Side-chain swaps in a minibinder against a Chloroflexota URO-D domain-containing protein

A binder at this site must cover hydrophobic side chains and pair with exposed backbone while accommodating the charged groups that lie among them. The target is a uroporphyrinogen decarboxylase (URO-D) domain-containing protein from Chloroflexota, and the sequence shown may be one domain of it.

Target sequence: MISPTIFENFVAPYDADLIAAAHEAGQRIVYHTCGGMMPILETIAAMQPDAMETFTPKAMGGDVRLAEAKRRIGDKVCMIGSFDQFHNFMNCSEADTRAAVRRAFADAGEGGGFILSPSDHFFDADPTLIAAFADEARACVYN

Starting minibinder, 72 residues: RYFHFSLGPDYFIDEDGNVWIKISDEDFHLGLPLPENVPLERAEELFEEFVRLREEYIETGDLEPVRKFFRQ

Folding the sequences together gives this model.
């Protein structure tokens, strides 16, 4: 992960131009990072992508505190990701999976603009836990 | 209004109900949310072309190839 200053000065200007080019063509575009996101959240949001991903949680080696990220940039950009599929789609109880979904809903669900998604690829997920994830997510209701 | 979710990192359903296929596998890559009817192999080819065009833009300062890519 490069420093926030290097990102701001030498990466973001180019990617902001690419995002603007997509918008000129009537396209949506997602900005992806996999690594430390918290120091550069506002810099990415200022580039005006339609969405950001993956908000990798600490248990998977990321730096993201989801509720804080939502407060800082959630009204500016759609957030995609955050779900720790490694610990919640295998080797855990169904109740563990459902609790992880509810925690994400409590942290980032309010106001919309958040799509709960696995933070990385996975292969050996328990189908029962995947079903619990989807079922629990459908039961989350905005108020 | 529903809490939106995706079952895998390669696709998601947005707030309007559109299905998107995204390909993203390196730091600071832009994800291309493509319509679901694009075959995965084709989506991967488009993403690889986009990555190459991004690098070319950074090197040359010429954004027009990227604009043409998005218009196709």
């Amino acid at each position: 992960m490069i420093s926030p200053t290097i990102f701001e000065n030498f990466v973001a200007p180019y990617d902001a131009d690419l995002i603007a080019a997509a918008h000129e063509a009537g396209q949506r575009i997602v900005y992806h990072t996999c690594g430390g996101m918290m120091p550069i959240l506002e810099t990415i949001a200022a580039m005006q992508p339609d969405a950001m991903e993956t908000f990798t949680p600490k248990a998977m080696g990321g730096d993201v505190r989801l509720a804080e990220a939502k407060r800082r940039i959630g009204d500016k950009v759609c957030m995609i990701g955050s779900f720790d599929q490694f610990h919640n789609f295998m080797n855990c109880s169904e109740a563990d999976t459902r609790a992880a979904v509810r925690r994400a809903f409590a942290d980032a669900g309010e106001g919309g603009g958040f799509i709960l998604s696995p933070s990385d690829h996975f292969f050996d997920a328990d189908p029962t836990l995947i079903a619990a994830f989807a079922d629990e997510a459908r039961a989350c209701v905005y108020n | 209004r529903y809490f939106h979710f995706s079952l895998g990192p390669d696709y998601f359903i947005d707030e309007d109900g559109n299905v998107w296929i995204k390909i993203s596998d390196e730091d600071f890559h832009l994800g291309l949310p493509l319509p679901e009817n694009v075959p995965l192999e084709r989506a991967e080819e488009l993403f690889e072309e986009f990555v190459r065009l991004r690098e070319e833009y950074i090197e040359t300062g010429d954004l027009e190839p990227v604009r043409k890519f998005f218009r196709q």

All structures and binding effects described here are computed, not measured. Each mutant is compared with the parent sequence, meaning the best design up to that point. Swaps are always in the binder, and target residues are labelled as such.

1. Y57R scores below the parent sequence. In the binder's first helix, Y57 rests against target Y14, D17 and L18 and hydrogen-bonds to that aspartate. The mutant cannot be placed on the target with confidence, so the arginine's contacts are unknown, and loss of ring packing is only a possible cause.

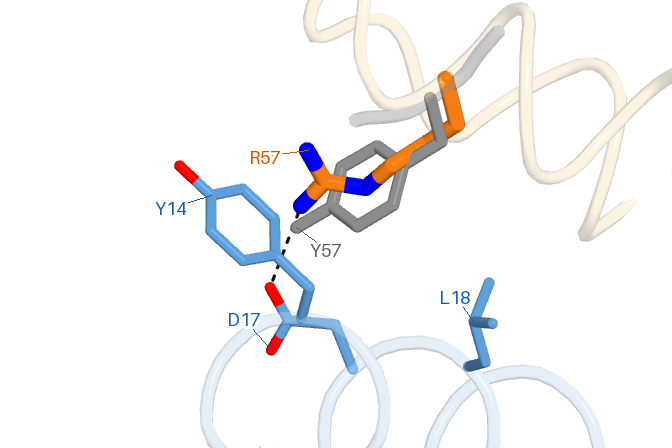
Y57R beside target Y14, D17 and L18, with the old side chain gray, the new one orange and target residues blue. Only one of the repeated predictions is pictured each time, with dashes for its possible hydrogen bonds; the text goes by what most predictions agree on, which may be fewer bonds.

2. H4N/P33V scores far above the parent sequence, and both swaps are carried forward. Loop residue N4 keeps the histidine's packing against target I115 and its backbone hydrogen bond with target L116. In the third strand, V33 still meets target R28 and I29 but leaves target V30. Elsewhere, binder S24 gains a hydrogen bond to target E53. Valine generally suits a strand better than proline, which may help, but neither swap is tested alone.

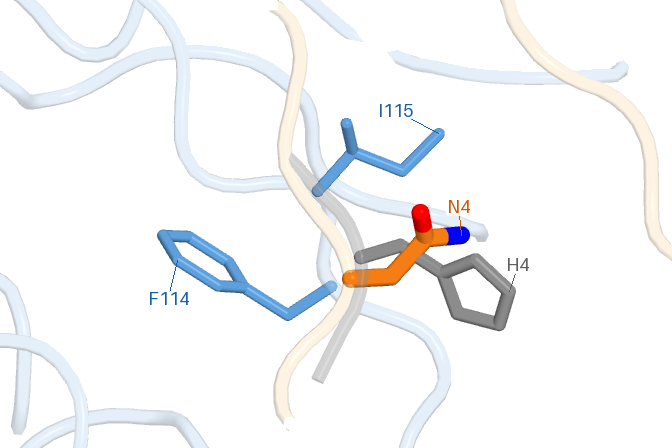
H4N with target F114 and I115.

3. H29T scores above the parent sequence and is retained. At this loop position both residues lie against target Y31 and pair with the backbone of target H32. Threonine trades the histidine's side-chain hydrogen bond to that backbone for one to target D15, suggesting that a short hydroxyl donor is well placed beside this carboxylate.

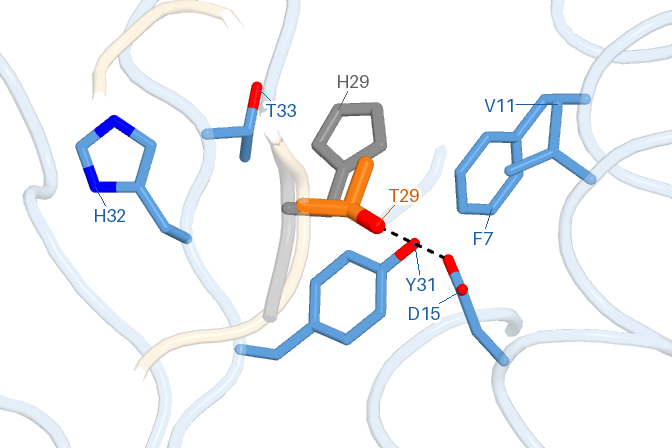
H29T among target F7, V11, D15, Y31, H32 and T33.

4. The K22M/R71I mutant falls below the parent sequence. In the second strand, methionine preserves the lysine's packing against target V30, E53 and I80 but cannot form its salt bridge with the glutamate. Position 71, in the second helix, only grazes target A25 with either residue. The lost charge pair is a plausible cause, although the swaps are not separated.

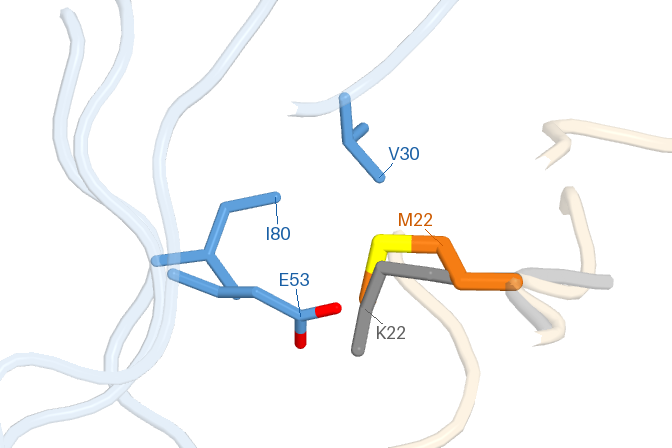
K22M with target V30, E53 and I80.

5. With F12V, the design scores below the parent sequence. F12 extends from the first strand to target I80 and I115, whereas valine reaches only the former. The smaller side chain probably leaves this hydrophobic patch less well covered.

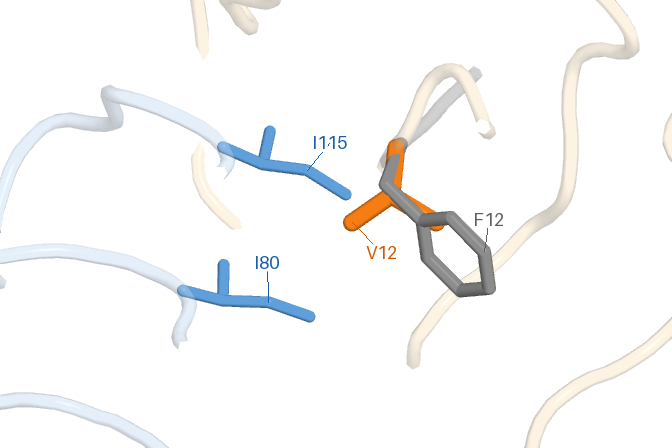
F12V beside target I80 and I115.

6. Y57R, made again on the current parent sequence, scores far below it. The arginine stays against target Y14 and forms a salt bridge with target D17, replacing the tyrosine's hydrogen bond and packing with that residue. A charge pair on a flexible side chain appears to be a poor substitute for a rigid ring bearing a hydroxyl.

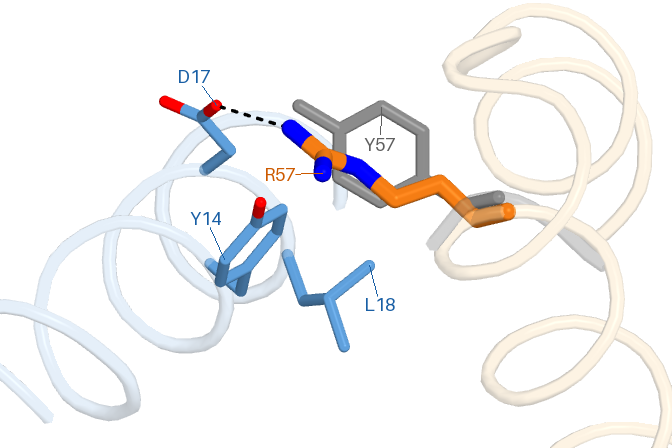
Y57R with target Y14, D17 and L18.

7. F50P/R67A lands far below the parent sequence. F50 in the first helix ordinarily covers target L18 and I29, and R67 in the second forms a salt bridge with target E24. The mutant's modelled placement is too uncertain to give contacts. Proline may disrupt the helix and alanine cannot pair with a charge, but their shares of the loss are unknown.

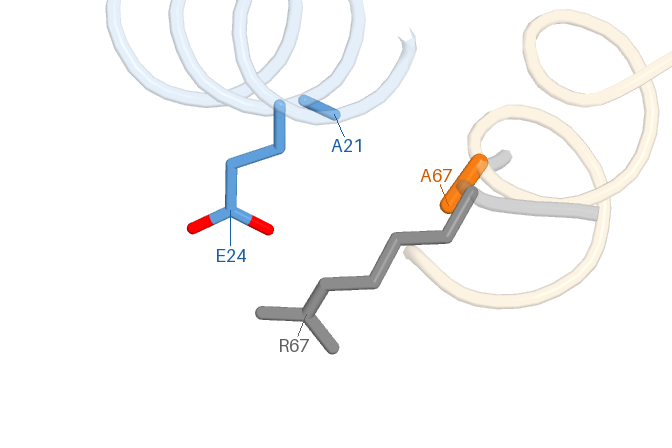
R67A near target A21 and E24.

8. T29D scores below the parent sequence. Aspartate maintains the backbone pairing with target H32 and adds a hydrogen bond to target Y31. However, it puts a negative charge beside target D15, where threonine offers a hydrogen bond. Repulsion likely outweighs the new contact, consistent with the earlier gain from a neutral donor here.

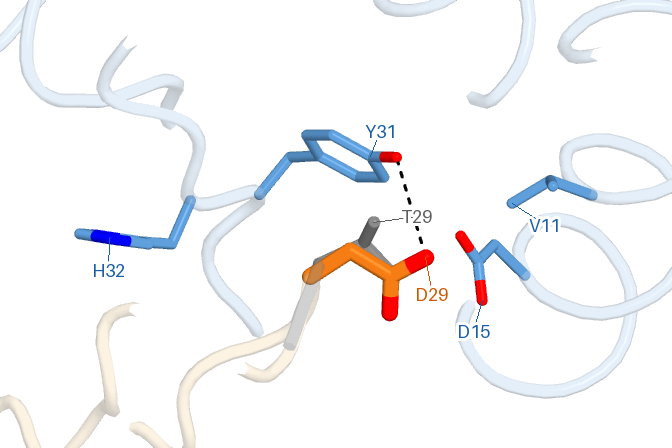
T29D among target V11, D15, Y31 and H32.

9. R67W drops the design far below the parent sequence. Tryptophan lies against target A21 and E24, but the salt bridge to the glutamate is gone. This single swap suggests that added nonpolar surface cannot replace charge complementarity at this point on the second helix.

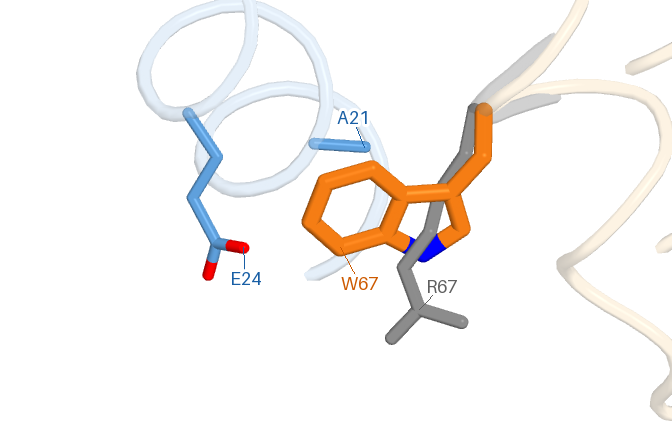
R67W beside target A21 and E24.

10. The Y2G/L30F mutant scores far below the parent sequence. Glycine in the N-terminal loop gives up the tyrosine's packing against target R138. In the third strand, F30 meets the same target residues as leucine (D15, L18, I19, I29 and Y31), but neighbouring binder T29 loses its hydrogen bond to target D15. Crowding by the ring, a looser loop or both could be responsible.

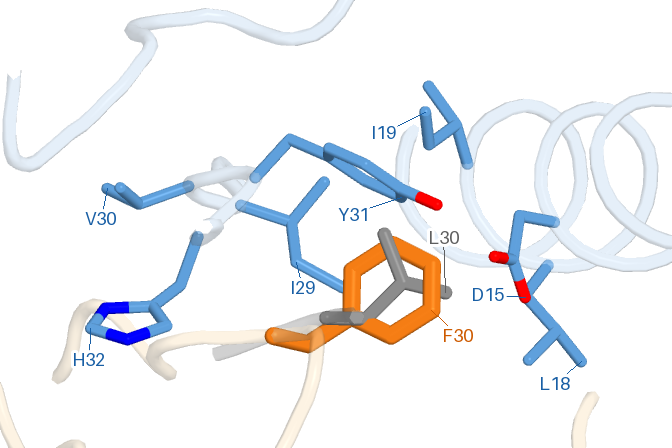
L30F among target D15, L18, I19, I29, V30, Y31 and H32.

11. S6L/P9M comes in far below the parent sequence. Within the N-terminal loop, L6 retains the backbone bond with target L116 and adds packing against target I115 and S117. M9 finds no stable partner, whereas proline rests on target D120 and H121. Binder Y2 and F3 also lose contacts, so the swaps together may alter how the loop sits.

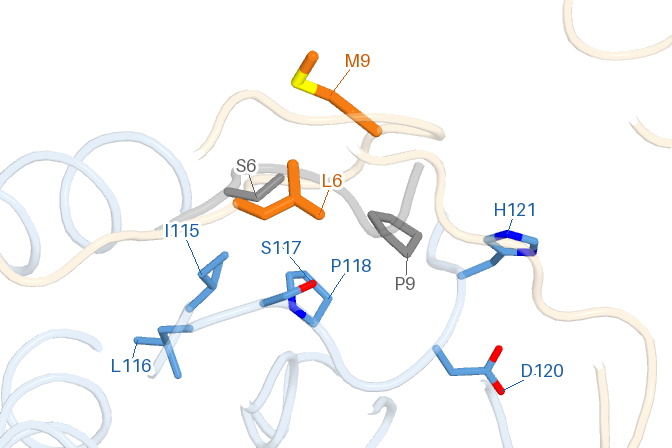
S6L/P9M along target I115, L116, S117, P118, D120 and H121.

12. D25S scores above the parent sequence and is carried forward. Both aspartate and serine at this loop position make only marginal contact with target H32. The contacts do not explain the gain, and an effect on loop shape or local charge is conjecture.

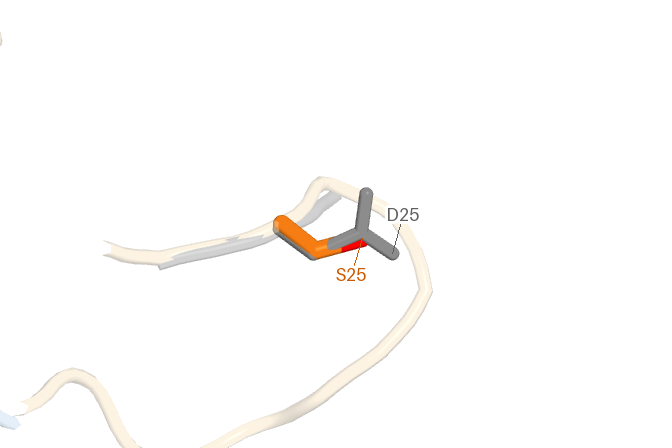
D25S, with no target residue close enough to be drawn.

13. With D10E/R67Q, the design ends up below the parent sequence. Loop residue D10 packs against and hydrogen-bonds to target H121, which the longer glutamate hardly meets. Q67 only brushes target A21 and E24 and lacks the arginine's salt bridge. Each swap removes a polar interaction, so either could account for the result.

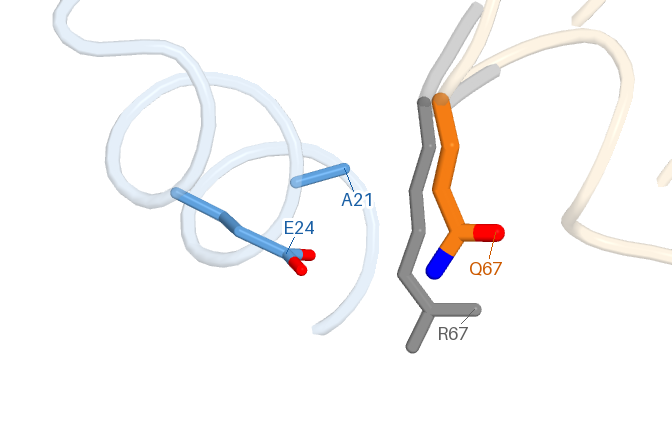
R67Q near target A21 and E24.

14. L7K scores far below the parent sequence. Leucine in the N-terminal loop sits on target I130 and F133, while lysine holds no consistent contact and the binder shifts on the target. Binder R1 also loses its contacts with target Y142. The leucine seems to be a hydrophobic anchor that a charged side chain cannot replace.

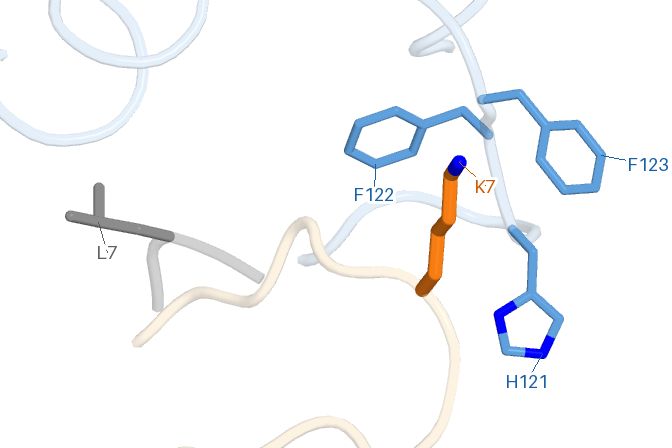
L7K near target H121, F122 and F123, with the old binder laid onto the new pose.

15. The S24N mutant falls far below the parent sequence. Like serine, asparagine in this loop touches target H32 and hydrogen-bonds to target E53, so the local contacts do not explain the drop. Farther away, binder S6 loses its hydrogen bond to target S117 and binder L7 leaves target I130, which may reflect a less favorable overall fit.

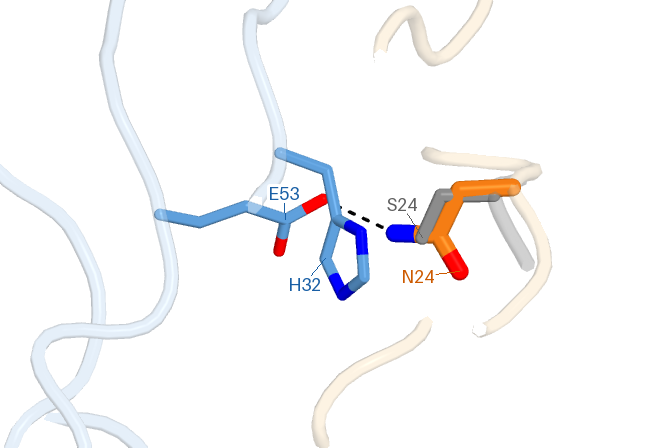
S24N with target H32 and E53.

16. L30Q puts the design far below the parent sequence. Glutamine gains a hydrogen bond to target D15 and stays against target I29 and Y31, but forfeits the leucine's packing with target L18 and I19. Placing an amide in this largely nonpolar pocket probably costs more than the hydrogen bond returns.

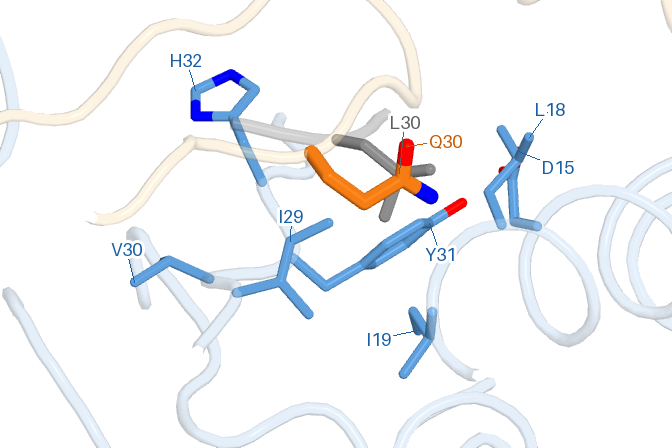
L30Q among target D15, L18, I19, I29, V30, Y31 and H32.

17. F3W scores below the parent sequence. From the N-terminal loop, F3 fills a pocket lined by target A104, F105, G109, F114, L116, A137 and C140. Tryptophan keeps much of this packing and hydrogen-bonds to the backbone of target A137, but loses contact with target G109 and backbone pairing with target C140. The larger ring may force the main chain to adjust.

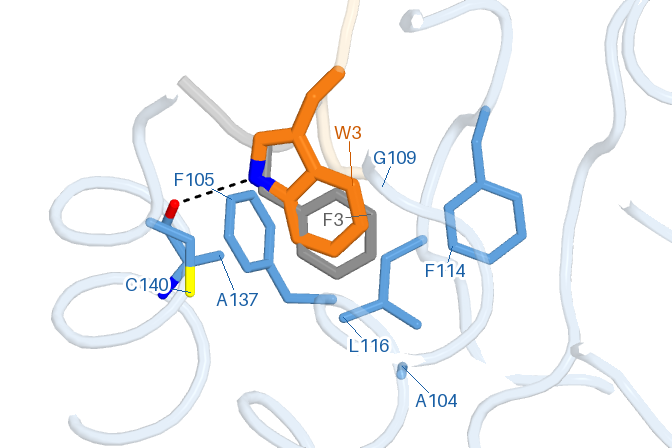
F3W among target A104, F105, G109, F114, L116, A137 and C140.

18. S25T scores far below the parent sequence. Threonine, like serine and aspartate before it, scarcely reaches target H32, so direct contacts offer no explanation. Binder S6 loses its hydrogen bond to target S117 and binder L7 its packing with target I130. The branched side chain could be reshaping its loop, with effects on the wider fit.

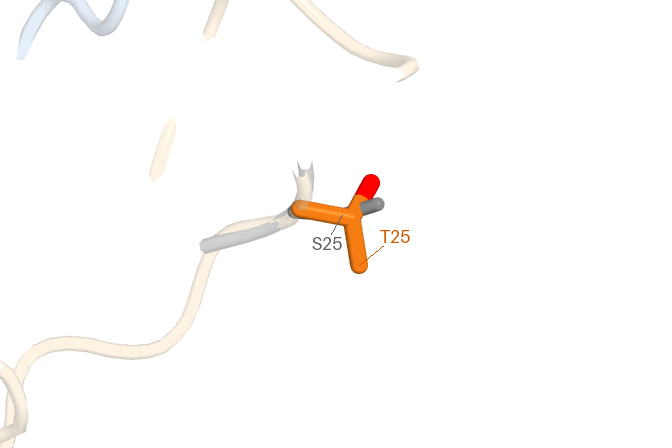
S25T, which has no target residue near enough to show.

The best design overall is the mutant from paragraph 12. It carries H4N/D25S/H29T/P33V, scores far above the starting design and has a confidently predicted interface.

Final sequence: RYFNFSLGPDYFIDEDGNVWIKISSEDFTLGLVLPENVPLERAEELFEEFVRLREEYIETGDLEPVRKFFRQ

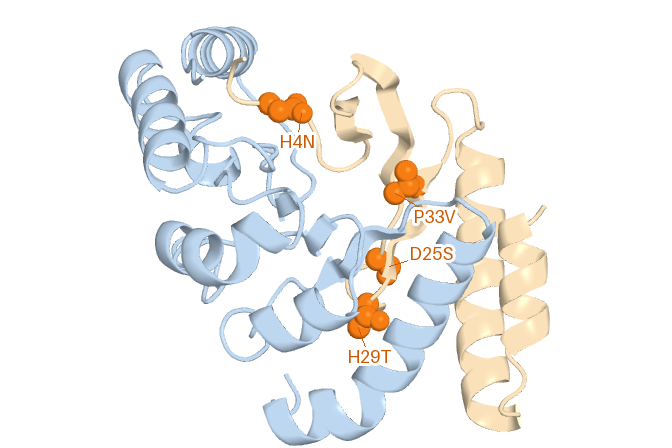
The whole final complex, with the target pale blue, the binder pale orange and side chains that differ from the start as orange spheres.

Against this target, the predictions favor closely fitted hydrophobic side chains supported by backbone pairing, which binder N4 and S6 make with target L116, and binder T29 and G31 with target H32 and V30. The preferred anchors are phenylalanine at binder position 3 in the pocket around target F105, leucine at 7 on target I130 and F133, phenylalanine at 12 against target I115, and leucine at 30 beside target L18 and I19. Tyrosine at 57 supplies both a ring for target Y14 and a hydroxyl for target D17. Binder F5, F50 and F70 add modelled packing, though none is tested alone, and binder N4 and V33 are supported only as a pair.

Around these anchors, the predictions favor answering the target's acids: threonine at binder position 29 for target D15, arginine at 67 for target E24, and serine at 24, probably with lysine at 22, for target E53. Serine is also preferred at 25, for reasons the contacts leave open. They disfavor charged or polar groups at 7 and 30, a larger ring at 3, a smaller side chain at 12, an acid at 29, arginine at 57, loss of the positive charge at 67, and even modest enlargement of the serines at 24 and 25.